The binder covered a patch of an aldehyde dehydrogenase family protein from Marinobacterium where the face of one helix lay beside a stretch of loop and short helical turns. The helix offered a leucine among charged and polar side chains, and the neighbouring stretch added prolines, a valine, an asparagine and an aspartate.

The target sequence was: MHTTVTLDIQATAIWEAWNRRGFADRCQLLGPILEQLPAHAEAAATVRLAKQLLQDAAALEPVIALPGPTGESNELYLTGRGVVLVLGNEQSTHSLITCQLLAALACGNAVALHWPEQAEWSSALVDACHQSGVPKGALVLSEATSSKDLLQTPDLRLVISSGTPEHIIALNRTLAAQDGVLIQLVAETDTTNCPQLVSPDFLLRLVTEKTRTINTTAVGGNATLLELGSSAV

The starting design, an 81-residue minibinder, was: MYVEVKLKVMDLLTGEEFEKEMKLKITDEDIKEIRENPRIINSKLFEIARKKFVKEEGIGLLKPLEMEYDFDPEDYKDEDE

Backbone model:
Amino acid sequence: MHTTVTLDIQATAIWEAWNRRGFADRCQLLGPILEQLPAHAEAAATVRLAKQLLQDAAALEPVIALPGPTGESNELYLTGRGVVLVLGNEQSTHSLITCQLLAALACGNAVALHWPEQAEWSSALVDACHQSGVPKGALVLSEATSSKDLLQTPDLRLVISSGTPEHIIALNRTLAAQDGVLIQLVAETDTTNCPQLVSPDFLLRLVTEKTRTINTTAVGGNATLLELGSSAV
Amino acid sequence: MYVEVKLKVMDLLTGEEFEKEMKLKITDEDIKEIRENPRIINSKLFEIARKKFVKEEGIGLLKPLEMEYDFDPEDYKDEDE
Repeated sequence: MHTTVTLDIQATAIWEAWNRRGFADRCQLLGPILEQLPAHAEAAATVRLAKQLLQDAAALEPVIALPGPTGESNELYLTGRGVVLVLGNEQSTHSLITCQLLAALACGNAVALHWPEQAEWSSALVDACHQSGVPKGALVLSEATSSKDLLQTPDLRLVISSGTPEHIIALNRTLAAQDGVLIQLVAETDTTNCPQLVSPDFLLRLVTEKTRTINTTAVGGNATLLELGSSAV
Repeated sequence: MYVEVKLKVMDLLTGEEFEKEMKLKITDEDIKEIRENPRIINSKLFEIARKKFVKEEGIGLLKPLEMEYDFDPEDYKDEDE
């Protein structure tokens, strides 16, 4: 019997493809979903915030050049963290869950949604994402009856949740008690004003930094350097 | 200490965008945290500003669009400075 998030080994390859699309491409794909959201209170506010989150996520795509040895170009760039679990509970709102889920997808993560208190609404949201072109392996709806089993999902890197301070403390204790890789927690304890969701740093919690080295030595003529968009020397 | 900021924000419930100038009280602990992790300066300043917005305006859900301030945490090294 498997009680894990339904992401599997093929989901890793789908995650990598979803991640490699880039922020701008993902945000362009996700934008139309905002016209397909399941009905909920404050839907207009959900759309406004989600538009800002997608706009901010698209702005994360530019790379930062780093100093490096002569003949090499080193770049700092942002990528998704991998597998992300979005947890809802009885204190969660439709707006908060929608924005958390879309932000995690825009950042290039594979997302599992678990919100049994709102199962039909959650299914409609996931269906809308899939109909807009989000790959089925990049977003899944959990069928688990308990979130505790989901926290032991292999390759889980990030949990996004909301709720009372007591709920978040208990969740953090559960994550800290597990063996293995430390799983990051991004939590919202003020579901009215959503200080984490509106923070300038929110999206940066959903990504990780990577570096890459590109050989910039020309192989002839100047056409190759023009394709890279940089000047020699 | 106090940092003057100019904010442009959106009220997410109404869609209204507006600007406001505020003086934000920054504690010595806040300054030390920012010096140790400079990346948090914008989120720290906005959190202080957001709390004032909620208290003074009663507006619940705000998205920062722009924030301008003249503050360098390196100018406020330990008190021995």

At the outset, binder M10, L12, L13 and L65 lay along the target helix, around R48, L49 and Q52. The binder's second helix, together with L61 and P64, covered the target stretch from N193 to D201, and binder K63 reached both parts. All structures and outcomes here were computed, with each effect judged from a predicted interface and none measured. Each variant was compared with its parent, the best design up to that point.

L13N+L62I changed a binder loop residue whose backbone hydrogen-bonded to target R48 and a strand residue that grazed target V198. The predicted binding outcome, with the starting design as the point of comparison, was a gain. N13 kept the backbone bond and I62 stayed marginal. Elsewhere, binder F46 came to rest against target V198, and binder K63 bonded to that valine's backbone. The benefit may have come indirectly through these neighbours, though neither mutation could be credited alone. Both were carried forward.

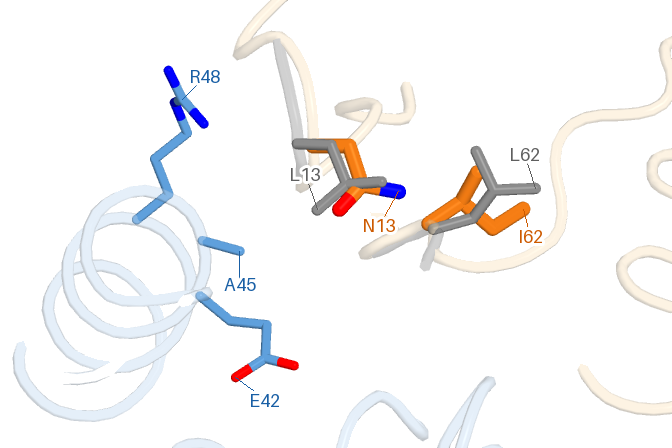
L13N+L62I is shown near target E42, A45 and R48, with old side chains in gray, new ones in orange and target residues in blue. Only one of the repeated predictions is pictured each time, with dashes for its possible hydrogen bonds; the text counts only contacts that most of the models share.

L12F+R50V replaced a leucine that lay against target R48 and L49, its backbone bonded to R48, and an arginine that rested on target P195. Should this pair be adopted, the prediction was that the target would be held far more weakly. F12 reached further, to target Q52 and V198, but V50 had no lasting contact and the binder shifted. Despite new contacts from binder G60 and L61, F46 left target V198 and P200, and K63 lost its salt bridge to target D56. Either the bulkier ring or the shortened helix residue could have unseated it.

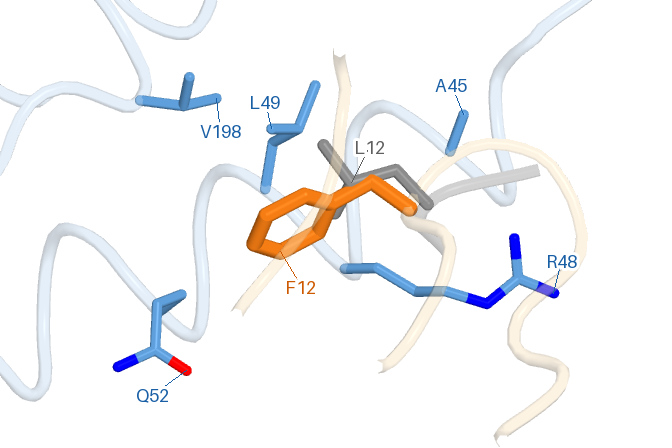
L12F is shown with target A45, R48, L49, Q52 and V198.

R39D reversed a charge in the binder's second helix. The arginine had formed a salt bridge with target E209 in the starting design, but in the parent it only brushed target D201. With R39D engineered in, the target was expected to find the binder an essentially unchanged partner. D39 made no stable contact, suggesting that this position contributed little, and the parent was kept.

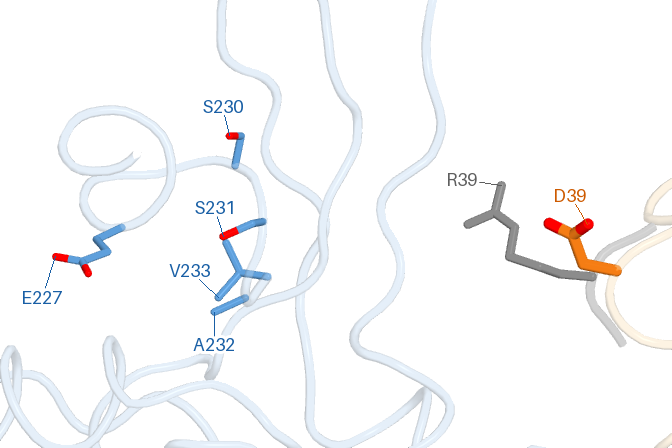
R39D is shown with target E227, S230, S231, A232 and V233.

G60F+I62W put aromatic rings at binder positions that had only skimmed target N193 and V198, respectively. The variant was predicted to bind the target less tightly than the parent. Neither ring gained more than a glancing contact, and the binder moved on the surface. The extra bulk may have been hard to accommodate, or the loop may have needed the flexibility of glycine.

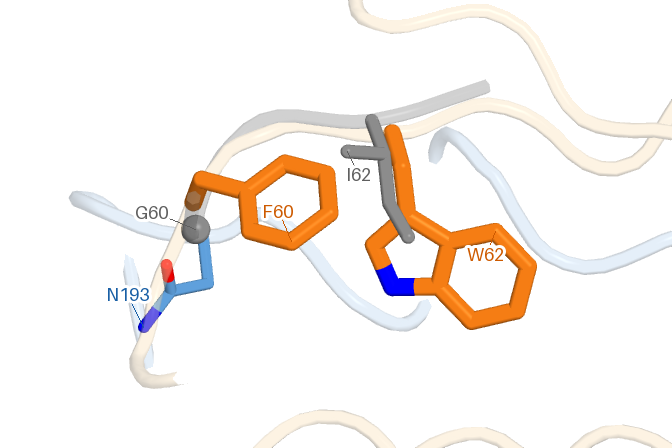
G60F+I62W is shown beside target N193.

N42T+L61A altered a helix residue in faint contact with target P200 and D201, and a loop leucine that leaned on target N193. With these mutations, the modelled binder held the target far less firmly. T42 settled against P200, but A61 scarcely reached target T192 and N193, and binder L12 no longer lay against target R48. Removing most of the leucine side chain was a plausible cause, although this variant did not separate the mutations.

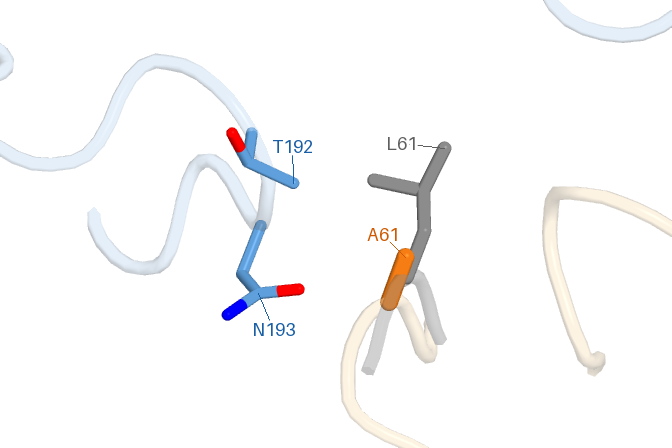
L61A is shown with target T192 and N193.

L12D+F46S made two hydrophobic residues polar: the leucine on target R48 and L49, and the phenylalanine over target V198, S199 and P200. Against the parent, the computed binding outcome was a large loss. The binder took up a different position, in which D12 formed a salt bridge with target R205 and S46 had no regular partner. The original arrangement probably depended on nonpolar contact at one or both sites, and the new charge pair did not compensate.

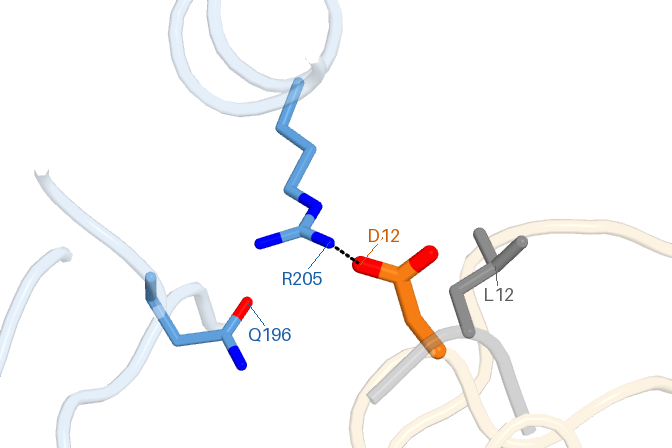
L12D is shown with target Q196 and R205, with the old binder laid onto the new pose.

K63F+P64E changed adjacent residues in the binder's third strand. K63 had run across target L49, Q52 and V198, pairing with D56 and bonding to the V198 backbone, while P64 had sat against target V198 and P200. Were the pair adopted, the target was expected to be held much more weakly. The binder could not be placed reliably, so there were no new contacts to interpret. Phenylalanine could not have kept the salt bridge, and glutamate was probably a poor match for a valine and proline surface.

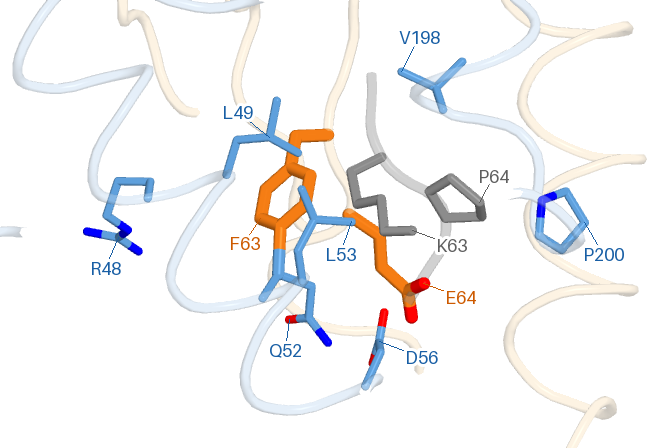
K63F+P64E is shown with target R48, L49, Q52, L53, D56, V198 and P200.

N13K placed a positive charge on the binder loop residue whose backbone bonded to target R48. With this mutation built in, the target was predicted to find the binder much the same partner. K13 preserved the bond, as leucine and asparagine had, consistent with a main-chain contact that depended little on the side chain. N13 stayed in the parent.

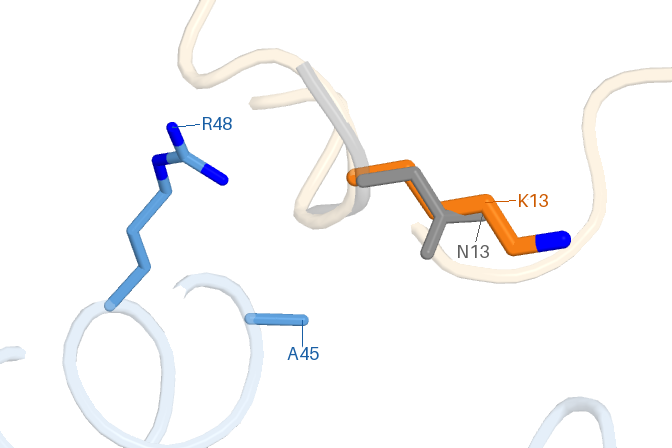
N13K is shown near target A45 and R48.

S43A+K55E changed two residues of the second helix, a serine lying against target D201 and a lysine with no persistent target contact. The variant was expected to bind the target more tightly than the parent. A43 still met D201 and E55 remained unengaged, so the contacts did not explain the gain. Alanine may have stabilised the helix, or the charge reversal may have acted at a distance. Both mutations entered the parent.

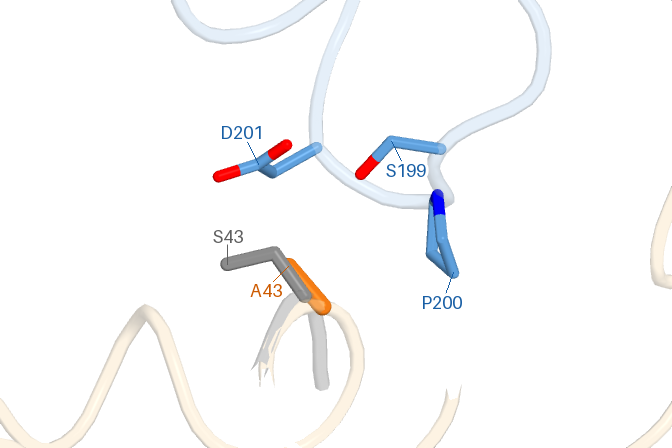
S43A is shown with target S199, P200 and D201.

V54E replaced a valine in the same helix that had no regular contact with the target. With V54E, the binder held the target more firmly in the prediction. E54 formed a hydrogen bond to target N193, although binder K63 lost its bond to the target V198 backbone. The longer, polar side chain apparently reached an amide that valine could neither touch nor bond with. The mutation was carried forward.

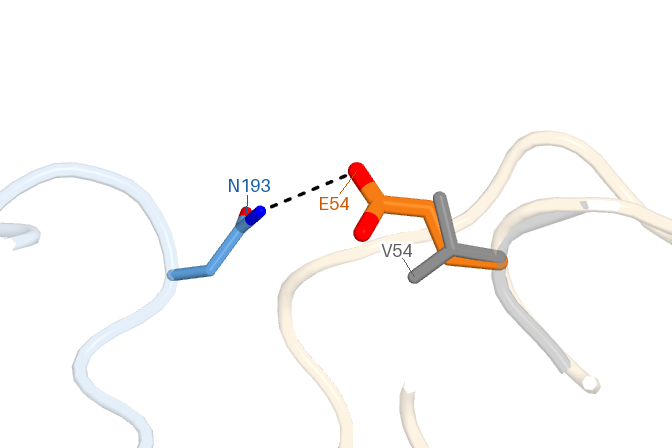
V54E is shown beside target N193.

R50L+K63R exchanged the arginine on target P195 and the lysine that crossed target L49, Q52 and V198 and paired with D56. The predicted binding outcome, relative to the parent, was a large loss. L50 still rested on P195. R63 kept the salt bridge and added hydrogen bonds to target Q52 and the backbone of V198 and S199, but it left L49. These contacts did not readily account for so large a drop; the departure from L49 or the missing charge at binder position 50 might have contributed.

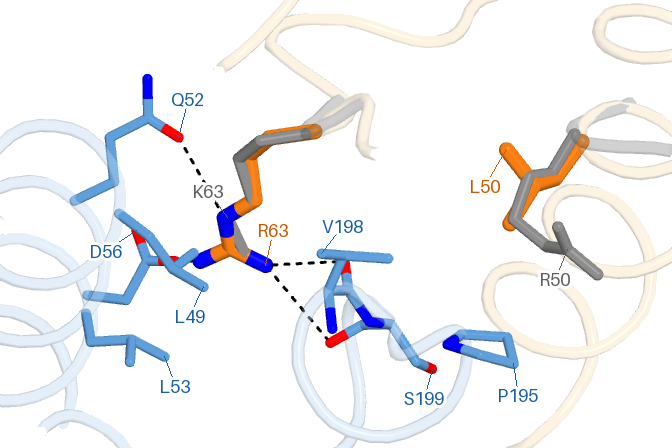
R50L+K63R is shown with target L49, Q52, L53, D56, P195, V198 and S199.

P38L replaced a proline in the second helix that made no sustained contact with the target. Should it be adopted, the target was predicted to be held about equally tightly. L38 also stayed clear of the interface, which probably explained the indifference, and the parent kept its proline.

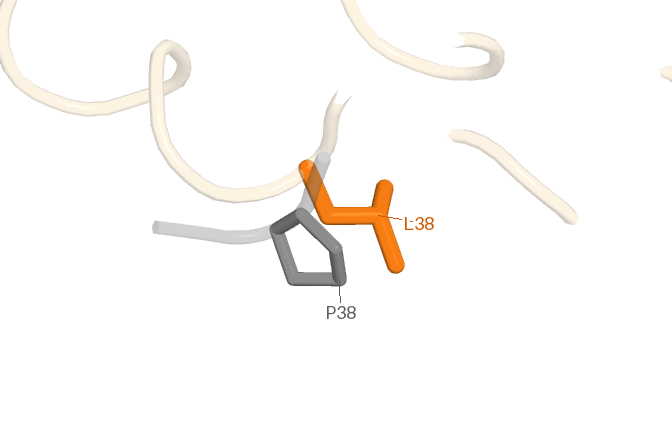
P38L is shown on the binder, with no target residue close enough to be drawn.

L12I+A43L changed the branching of the leucine on target R48 and L49 and enlarged the alanine against target D201. With both engineered in, the target was expected to find the binder a looser partner. I12 kept the backbone bond to R48, but its side chain now lay on target A45 and L49, while L43 only grazed target Q196, S199 and D201. Binder F46 gained contact with target S199, but binder T14 lost a backbone bond to R48 and binder N42 came off target P200. Either change in shape could have disturbed the fit.

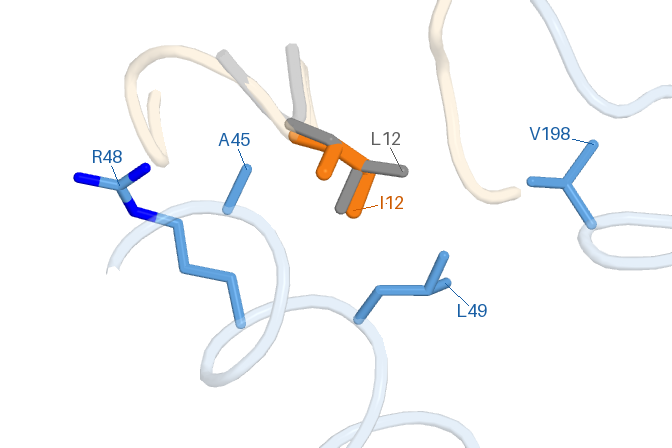
L12I is shown with target A45, R48, L49 and V198.

N42E+I59L altered the asparagine that by then rested on target P200 and a loop isoleucine with no settled target contact. The variant was predicted to bind about as well as the parent. E42 still lay against P200, L59 stayed unengaged, and binder K63 regained its bond to the target V198 backbone. The contact at position 42 apparently did not require an amide. Neither mutation was retained.

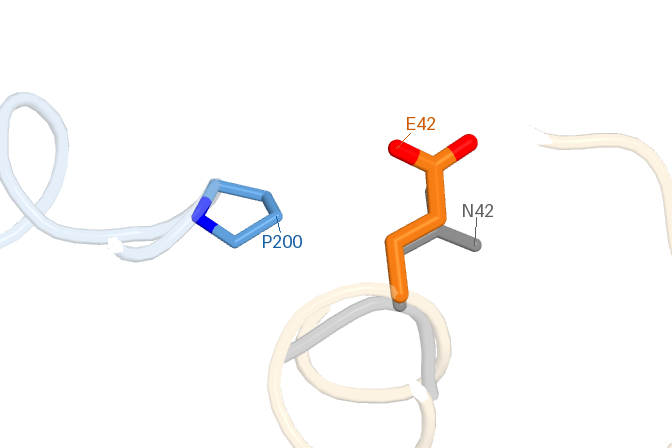
N42E is shown beside target P200.

L12D+L61Q put polar side chains in place of the binder leucine on target R48 and L49 and the one on target N193. With this pair, the modelled binder held the target far less firmly. No dependable placement emerged, leaving the new contacts unknown. Both variants containing D12 had lost the parent's arrangement, which suggested that aspartate suited the L49 surface poorly, though each carried another mutation.

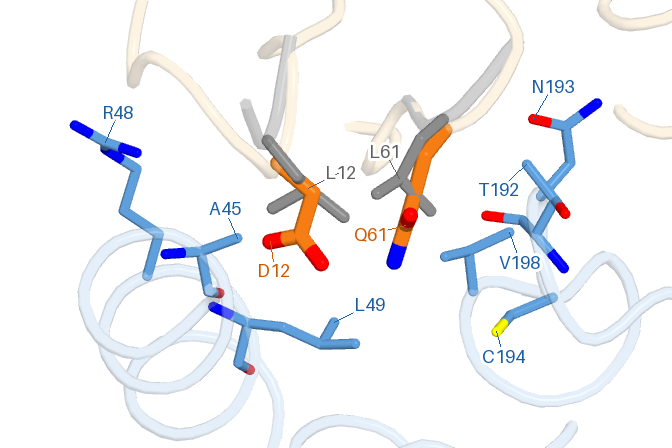
L12D+L61Q is shown laid onto the earlier design's pose, with target A45, R48, L49, T192, N193, C194 and V198.

L61T changed only the loop leucine that leaned on target N193. With the parent as the point of comparison, the computed binding outcome was a large loss. T61 hydrogen-bonded to N193 and binder K63 bonded to the target V198 backbone, but binder E54 lost its own bond to N193. A short polar side chain seemed unable to replace the leucine's nonpolar bulk, an inference that also fitted the variants carrying alanine or glutamine here.

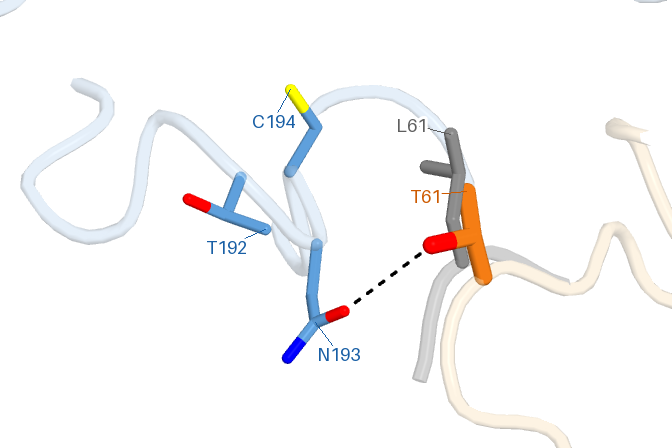
L61T is shown with target T192, N193 and C194.

The best design overall was the parent established by V54E, which carried L13N+S43A+V54E+K55E+L62I. It was predicted to bind far better than the starting design, and its interface was modelled with confidence.

Its sequence was: MYVEVKLKVMDLNTGEEFEKEMKLKITDEDIKEIRENPRIINAKLFEIARKKFEEEEGIGLIKPLEMEYDFDPEDYKDEDE

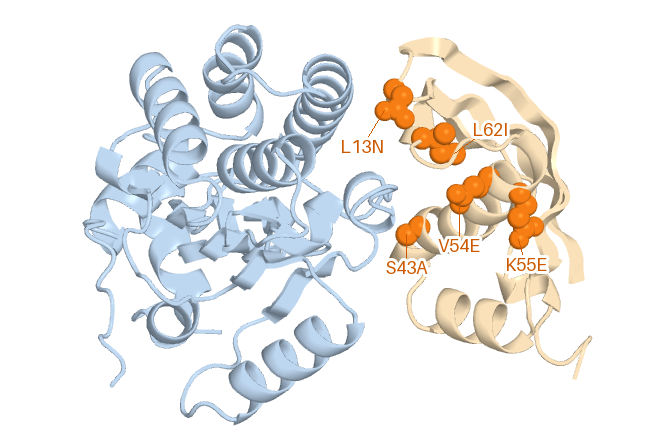
The whole final complex is shown with the target in pale blue, the binder in pale orange and the side chains that differ from the start as orange spheres.

The predictions favored a binder that spanned both parts of the site. On the target helix, this meant leucine at binder position 12 against R48 and L49, backbone bonds from positions 12 to 14 to R48, and lysine at 63 crossing L49, Q52 and V198 to pair with D56. On the neighbouring stretch, it meant the nonpolar rings of binder F46 and P64 over target P200, and binder R50 on target P195. Those side-chain preferences rested on paired mutations, as did the case for a small residue at binder position 43. The cleanest evidence came at target N193, which favored a leucine at binder position 61 to lie against it and a glutamate at 54 to bond with it.

Binder positions 13, 38, 39, 42 and 59 tolerated change, even though R39 paired with target E209 again in the final model. The predictions disfavored a small or polar residue at 61, and variants with aromatic rings at 60 and 62 or with replacements for L12, F46, R50, K63 or P64. Above all, they favored keeping the close nonpolar fit and adding hydrogen bonds only where that fit survived.